The binder, a nanobody, covered a largely helical surface of a bacterial nucleoside deaminase, where valines and other nonpolar side chains lay among charged ones and a helix ran out into a loop near the C terminus.

Target sequence: MNFTDEKFLRQAIAIAKRARDKGNHPFGAVLVNESGVVLLEGENTVNTEHDATGHAEMNLVRAACKIYDAATLAKCTLYSSTEPCPMCAGAIFWSGIGRVVYALSEAELYAFAPDSENKLPLGCREILAHGGRAVEVIGPAMEDEARVVHVGFWEK

Starting nanobody: QVQLQESGGGLVQAGGSLRLSCAASGQTDGIYYMGWFRQAPGKEREFVALIALILGFTYYADSVQGRFTISRDNAETTVYLQMNSLKPEDTAVYYCAASLSSRIYSFDDLEYWGQGTQVTVSS

In silico complex, binder last:
Amino acid sequence: MNFTDEKFLRQAIAIAKRARDKGNHPFGAVLVNESGVVLLEGENTVNTEHDATGHAEMNLVRAACKIYDAATLAKCTLYSSTEPCPMCAGAIFWSGIGRVVYALSEAELYAFAPDSENKLPLGCREILAHGGRAVEVIGPAMEDEARVVHVGFWEK
Amino acid sequence: QVQLQESGGGLVQAGGSLRLSCAASGQTDGIYYMGWFRQAPGKEREFVALIALILGFTYYADSVQGRFTISRDNAETTVYLQMNSLKPEDTAVYYCAASLSSRIYSFDDLEYWGQGTQVTVSS
């Protein structure tokens, strides 16, 4: 984890707050190229678009694949405020994105709603490690900052 | 240990404004969250606003969104609640609260509480 990665994780966390303020789930993501340029942002739109798949990473990957080829995406980093779920990990794999950095772990996220049955407890590092293409995974990181956006959101 | 002292309560006409202050003393360097709660006679204490001091993120109850603003003084651990467009239903004792833990899950998890300050909004 370097200073540049922490900067972009904070941007993802700020996007998560923006999603929450709109009434969506508090998740945000940023796509950054090898030169440190932000190419795209993604935020959760599950509630405002009535789309169960409207995760921050999904929205970002879907947009990125319309604009950039796999060779370009292989040199990019996706920064996520929270560990990608199994659906989003799969999307990241198919997109060709070469590097994933995430802040809040799935385990820490699930601690906000310990009695919920809406959990897919399989880590993105494990999922991506089964793929035929190497994807660098860095995280968890900055969890004291990353958890802030979830306080008071997931109460039964 | 942290001690919290509220000030700025009083009587105000409906539609008016009031600014509450909460000064923290003691082990203030470790405060992660500060917030405001209120309790009207015969009702349960309810969440009003929270600020996460590490990032400056703010949260509001639906009933006050757009009318109240929580903010802080960077030089001291003092938090303010600016209350605009006040309504008679905002009448309550307002409590400041704080947490020294980054690992809260709910707005109700704050561990330190002030004595409260009365806000009365006349119609």
């Amino acid at each position: 984890m370097n200073f540049t990665d922490e900067k972009f994780l904070r941007q993802a966390i700020a996007i998560a707050k923006r999603a929450r303020d709109k009434g969506n789930h508090p998740f945000g993501a940023v796509l950054v190229n090898e030169s440190g340029v932000v190419l795209l942002e993604g935020e959760n739109t599950v509630n405002t678009e009535h789309d169960a798949t409207g995760h921050a990473e999904m929205n970002l990957v879907r947009a990125a694949c319309k604009i950039y080829d796999a060779a370009t995406l292989a040199k990019c980093t996706l920064y996520s405020s929270t560990e990608p779920c199994p659906m989003c990990a799969g999307a990241i794999f198919w997109s060709g994105i070469g590097r994933v950095v995430y802040a809040l772990s799935e385990a820490e996220l699930y601690a906000f709603a310990p009695d919920s049955e809406n959990k897919l407890p399989l880590g993105c590092r494990e999922i991506l490690a089964h793929g035929g293409r190497a994807v660098e995974v860095i995280g968890p990181a900055m969890e004291d900052e990353a958890r802030v956006v979830h306080v008071g959101f997931w109460e039964k | 240990q942290v001690q919290l002292q509220e000030s700025g309560g009083g009587l105000v006409q409906a539609g008016g404004s009031l600014r509450l202050s909460c000064a923290a003393s003691g082990q203030t360097d470790g405060i992660y969250y500060m917030g405001w709660f209120r309790q009207a006679p015969g009702k349960e204490r309810e969440f009003v606003a929270l600020i996460a001091l590490i990032l400056g993120f703010t949260y509001y109850a639906d009933s006050v969104q757009g009318r109240f603003t929580i903010s802080r003084d960077n030089a001291e651990t003092t938090v303010y609640l600016q209350m605009n467009s006040l309504k008679p239903e905002d009448t309550a004792v307002y409590y400041c609260a704080a947490s020294l833990s980054s690992r809260i899950y709910s707005f109700d998890d704050l561990e330190y509480w002030g004595q409260g300050t009365q806000v009365t909004v006349s119609s």

Residues are numbered sequentially along each chain, not by an antibody scheme. All structures were computed, and the effect of each replacement was inferred from the predicted interface rather than measured.

At the start, the binder's CDR2 lay against target Ile13, Lys17, Arg20, Glu145 and Val148. Its CDR3 reached target Glu108, Ala111, Phe112, Asp144, Arg147, Val151 and Gly152, while Tyr33 in CDR1 touched target Val148 and Val151. Each trial was compared with the parent, meaning the best design up to that point.

## Trial 1: L55M/S102P

L55M/S102P was predicted to stabilize the complex, and the variant became the parent. In CDR2, Met55 lay against target Glu145 and Val148, as leucine had. In CDR3, Pro102 gave up the serine's hydrogen bond to target Asp144 but still touched that residue and kept the backbone hydrogen bond to target Arg147. Proline may have stiffened the loop, or flexible methionine may have fitted better, but neither replacement was tested alone.

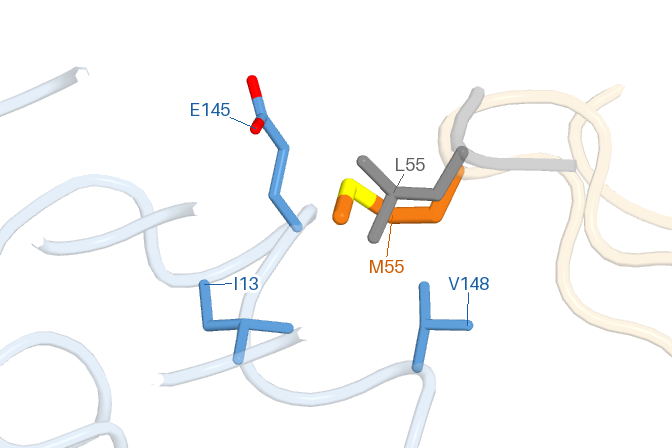
L55M beside Ile13, Glu145 and Val148, with the old side chain in gray, the new one in orange and target residues in blue. The close-ups each come from a single predicted structure, whose polar contacts are dashed; a bond that most other predictions lack is treated as absent in the text.

## Trial 2: Y32K/I54N

Together, Y32K/I54N were predicted to destabilize the complex, so the parent stayed. Tyr32 in CDR1 had only grazed target Asp144, while Ile54 in CDR2 had rested on target Asp144 and Glu145. Neither new residue held a lasting contact, so the lysine found no steady partner despite the nearby acids. Either replacement could have been responsible.

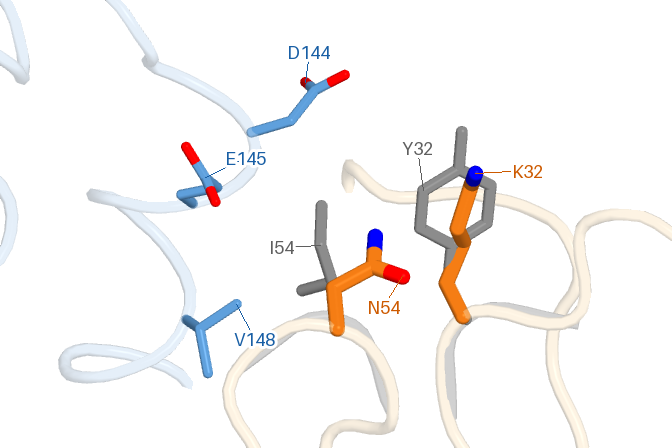
Y32K/I54N with target Asp144, Glu145 and Val148.

## Trial 3: F107N

The CDR3 replacement F107N was predicted to destabilize the complex greatly and was discarded. Phe107 had covered target Val151 and Gly152, and with asparagine there the binder could not be placed reliably. A valine and a glycine offer mostly nonpolar surface, which probably suited a broad ring far better than a small amide.

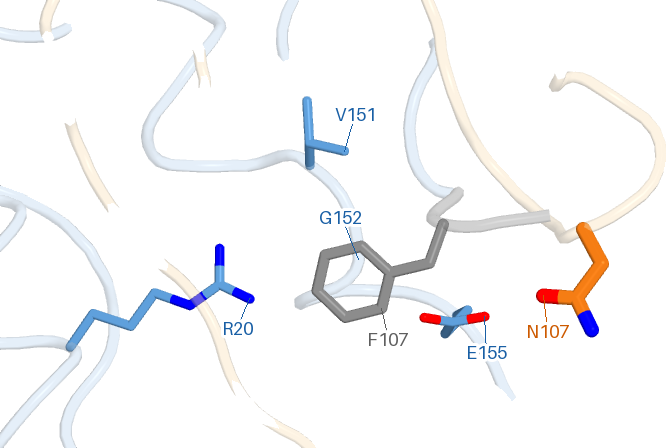
F107N laid onto the parent's pose, with target Arg20, Val151, Gly152 and Glu155.

## Trial 4: T58D

With T58D in CDR2, the prediction was a more stable complex, and the replacement was carried forward. Asp58 made the same backbone hydrogen bond to target Lys17 as threonine had, while binder Ile54 lost its contact with target Asp144. A negative charge near the lysine may have helped, although no salt bridge appeared and the contacts alone did not explain the gain.

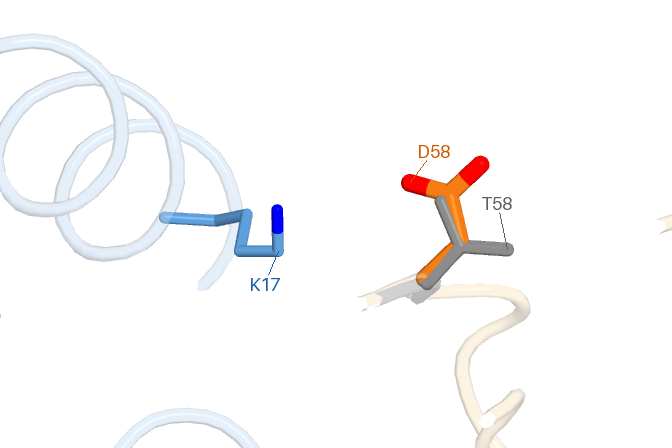
T58D next to target Lys17.

## Trial 5: Y32P

Y32P was predicted to destabilize the complex and was not kept. The tyrosine's marginal contact with target Asp144 disappeared, and proline made no steady contact of its own. So small a loss hardly explained the result; the tyrosine may also have supported the shape of CDR1, or proline may have distorted it.

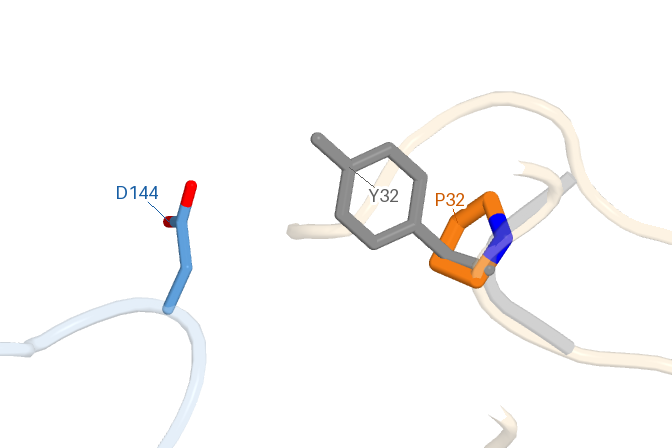
Y32P near target Asp144.

## Trial 6: F57M

A large predicted destabilization followed F57M in CDR2, leaving the parent in place. Phe57 had sat among target Ile13, Lys17, Val148 and Val149. Methionine reached the same residues, and binder Ile54 regained target Asp144, so lost partners did not account for the outcome. A flat, rigid ring probably filled this nonpolar site more fully than a flexible chain.

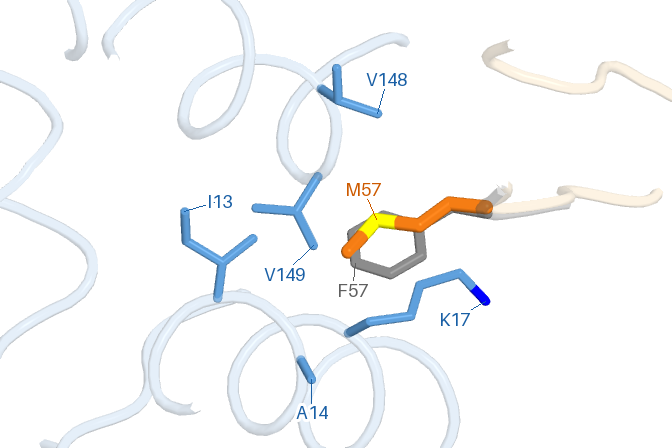
F57M among target Ile13, Ala14, Lys17, Val148 and Val149.

## Trial 7: F57Y

F57Y was predicted to destabilize the complex severely and was dropped. Tyrosine kept the contacts with target Lys17, Val148 and Val149 but lost target Ile13, as did binder Met55, which had come to touch it in the parent. The only chemical difference was a hydroxyl, suggesting that the site accommodated extra length or polarity poorly.

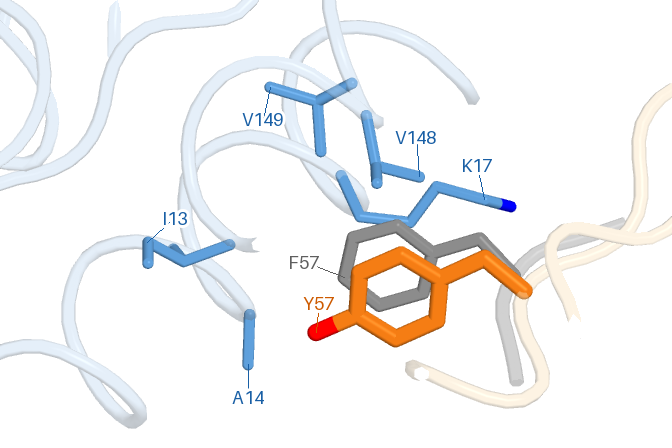
F57Y with target Ile13, Ala14, Lys17, Val148 and Val149.

## Trial 8: Y59A/R103K

The pair Y59A/R103K was predicted to destabilize the complex greatly, and the parent was retained. Tyr59 in CDR2 had leaned on target Lys17 and Arg20 and hydrogen-bonded to the backbone of target Val148, while Arg103 in CDR3 had lain along target Arg147. The variant had no dependable binding position. Removing a whole ring was the more drastic change, but the lysine's share could not be separated.

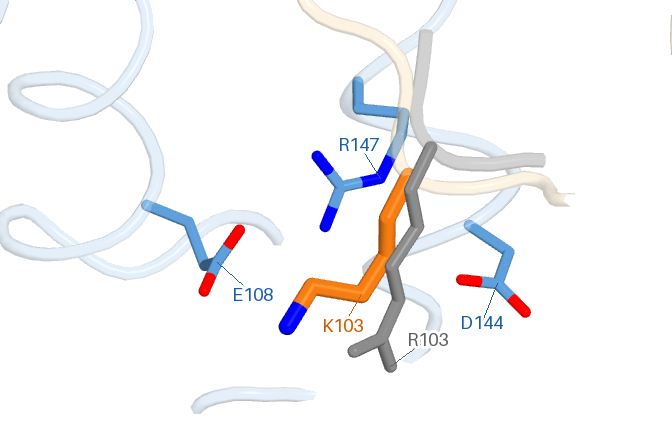
R103K with target Glu108, Asp144 and Arg147.

## Trial 9: A52M

On its own, A52M in CDR2 was predicted to destabilize the complex and was set aside. Methionine touched target Val148 just as alanine had, and binder Ser106 gained a contact with target Glu155. The longer side chain found no new partner and may have crowded a spot that a methyl group already filled.

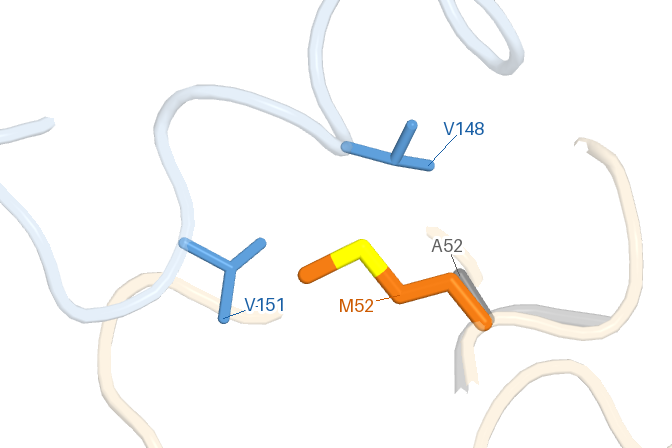
A52M beside target Val148 and Val151.

## Trial 10: I104P/Y105L

Predicted stability fell sharply with I104P/Y105L in CDR3, and neither replacement was kept. Ile104 had touched target Val151 and formed a backbone hydrogen bond to target Arg147. Tyr105 had covered target Ala111 and Phe112, its backbone bonded to that of target Gly152. The variant's placement was too uncertain to read contacts from. Proline restricts the backbone and lacks an amide hydrogen, and leucine lacks a ring, so either could have undone this arrangement.

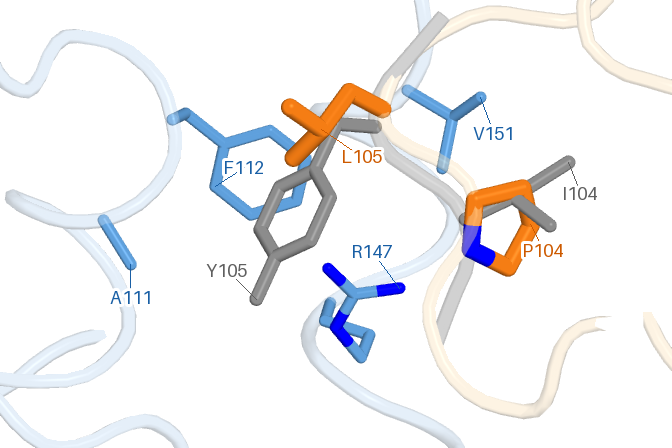
I104P/Y105L with target Ala111, Phe112, Arg147 and Val151.

## Trial 11: A52M/I104W

A52M/I104W was predicted to destabilize the complex greatly, so the parent stood. Ala52 had touched target Val148, and Ile104 had met target Arg147 and Val151, but the variant settled into no trustworthy arrangement. Because A52M alone had cost less, the tryptophan probably added to the damage, perhaps by being too bulky beside Val151.

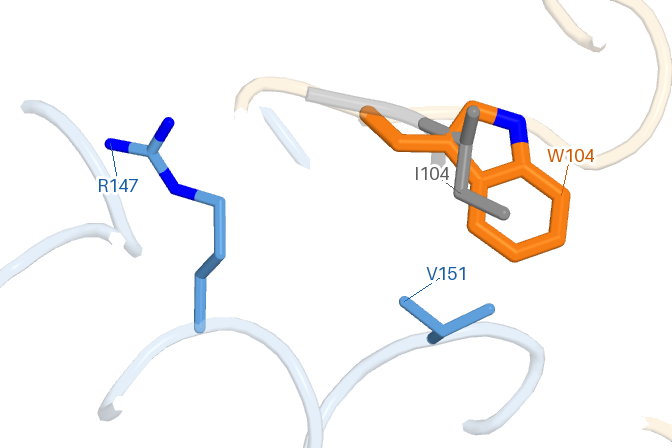
I104W next to target Arg147 and Val151.

## Trial 12: Y59F

Y59F was predicted to stabilize the complex, making this variant the new parent. Removing the hydroxyl ended the hydrogen bond to the backbone of target Val148. The ring stayed against target Lys17 and Arg20 and now also made nonpolar contact with target Val148 and Val149. Closer packing against the valines apparently outweighed a hydrogen bond that came at the cost of burying a polar group.

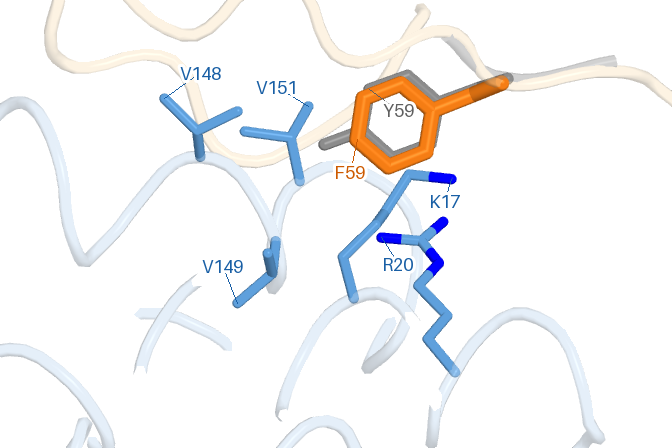
Y59F with target Lys17, Arg20, Val148, Val149 and Val151.

## Trial 13: F57Y/P102Y

Combining F57Y/P102Y was predicted to destabilize the complex, and the parent was unchanged. This time Tyr57 kept all the phenylalanine's partners and hydrogen-bonded to the backbone of target Ala14, while Tyr102 preserved the proline's contacts with target Asp144 and Arg147. However, binder Ala52, Ile54 and Met55 lost target Val148, Glu145 and Ile13, respectively, and binder Arg103 came close to the like charge of target Arg147. The hydroxyl at 57 may have displaced CDR2, though the effect of P102Y was not isolated.

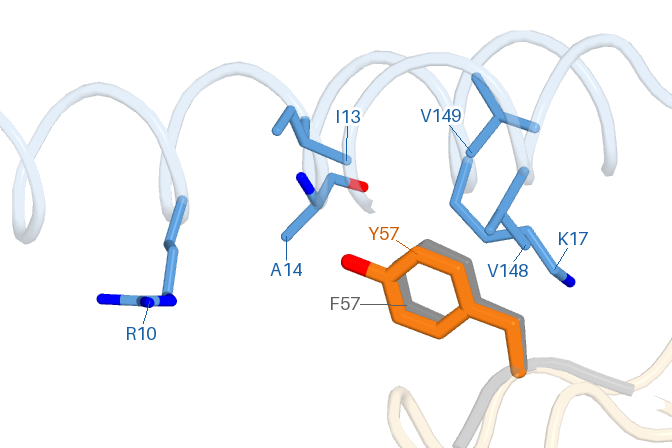
F57Y with target Arg10, Ile13, Ala14, Lys17, Val148 and Val149.

## Trial 14: I54T

I54T left predicted stability essentially unchanged and was not adopted. Threonine gave up the isoleucine's contacts with target Asp144 and Glu145 and only brushed target Val148. Binder Met55 lost Val148, and binder Arg103 again approached target Arg147. The isoleucine's contacts therefore seemed dispensable, hinting that the loss with Y32K/I54N arose at position 32 or from asparagine specifically.

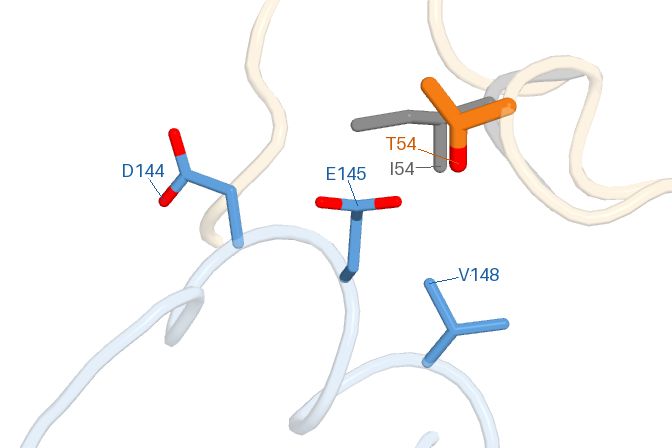
I54T near target Asp144, Glu145 and Val148.

## Trial 15: L50M

The CDR2 replacement L50M was predicted neither to stabilize nor to destabilize the complex appreciably, and leucine was kept. Methionine turned a glancing contact with target Val151 into a fuller one. That may have added little because binder Tyr33, Ile104 and Phe107 already surrounded this valine.

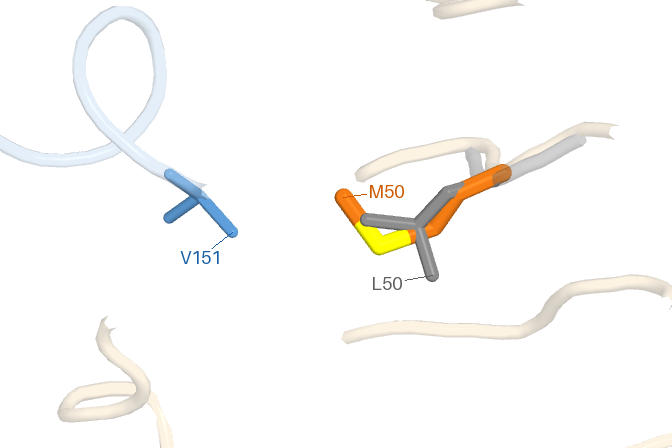
L50M beside target Val151.

## The final design

The best design came from trial 12 and carried L55M/T58D/Y59F/S102P. Its complex was predicted to be far more stable than the starting one, and its interface was modelled with confidence.

Final nanobody: QVQLQESGGGLVQAGGSLRLSCAASGQTDGIYYMGWFRQAPGKEREFVALIALIMGFDFYADSVQGRFTISRDNAETTVYLQMNSLKPEDTAVYYCAASLSPRIYSFDDLEYWGQGTQVTVSS

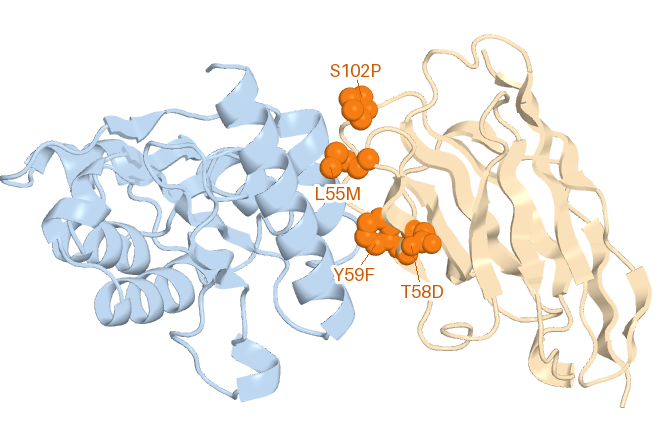
The final complex, with the target in pale blue, the binder in pale orange and side chains that differ from the start as orange spheres.

## What this target wants

The predictions favored aromatic rings on two largely nonpolar patches of the target. On the patch formed by Ile13, Lys17, Arg20, Val148 and Val149, phenylalanine was preferred at binder positions 57 and 59. On Val151 and Gly152, binder Phe107 did far better than asparagine. Binder Ile104 and Tyr105 also appeared worth keeping for their packing and their backbone bonds to target Arg147 and Gly152, although they were changed only in pairs.

Around this core, the predictions favored a small residue at binder position 52, tyrosine at 32, aspartate at 58 near target Lys17, and Met55 together with Pro102. Positions 50 and 54 tolerated methionine and threonine, respectively. The changes to avoid were removing a ring at 57 or 107, putting a hydroxyl on the ring at 57 or 59, and adding bulk at 52 or, probably, 104.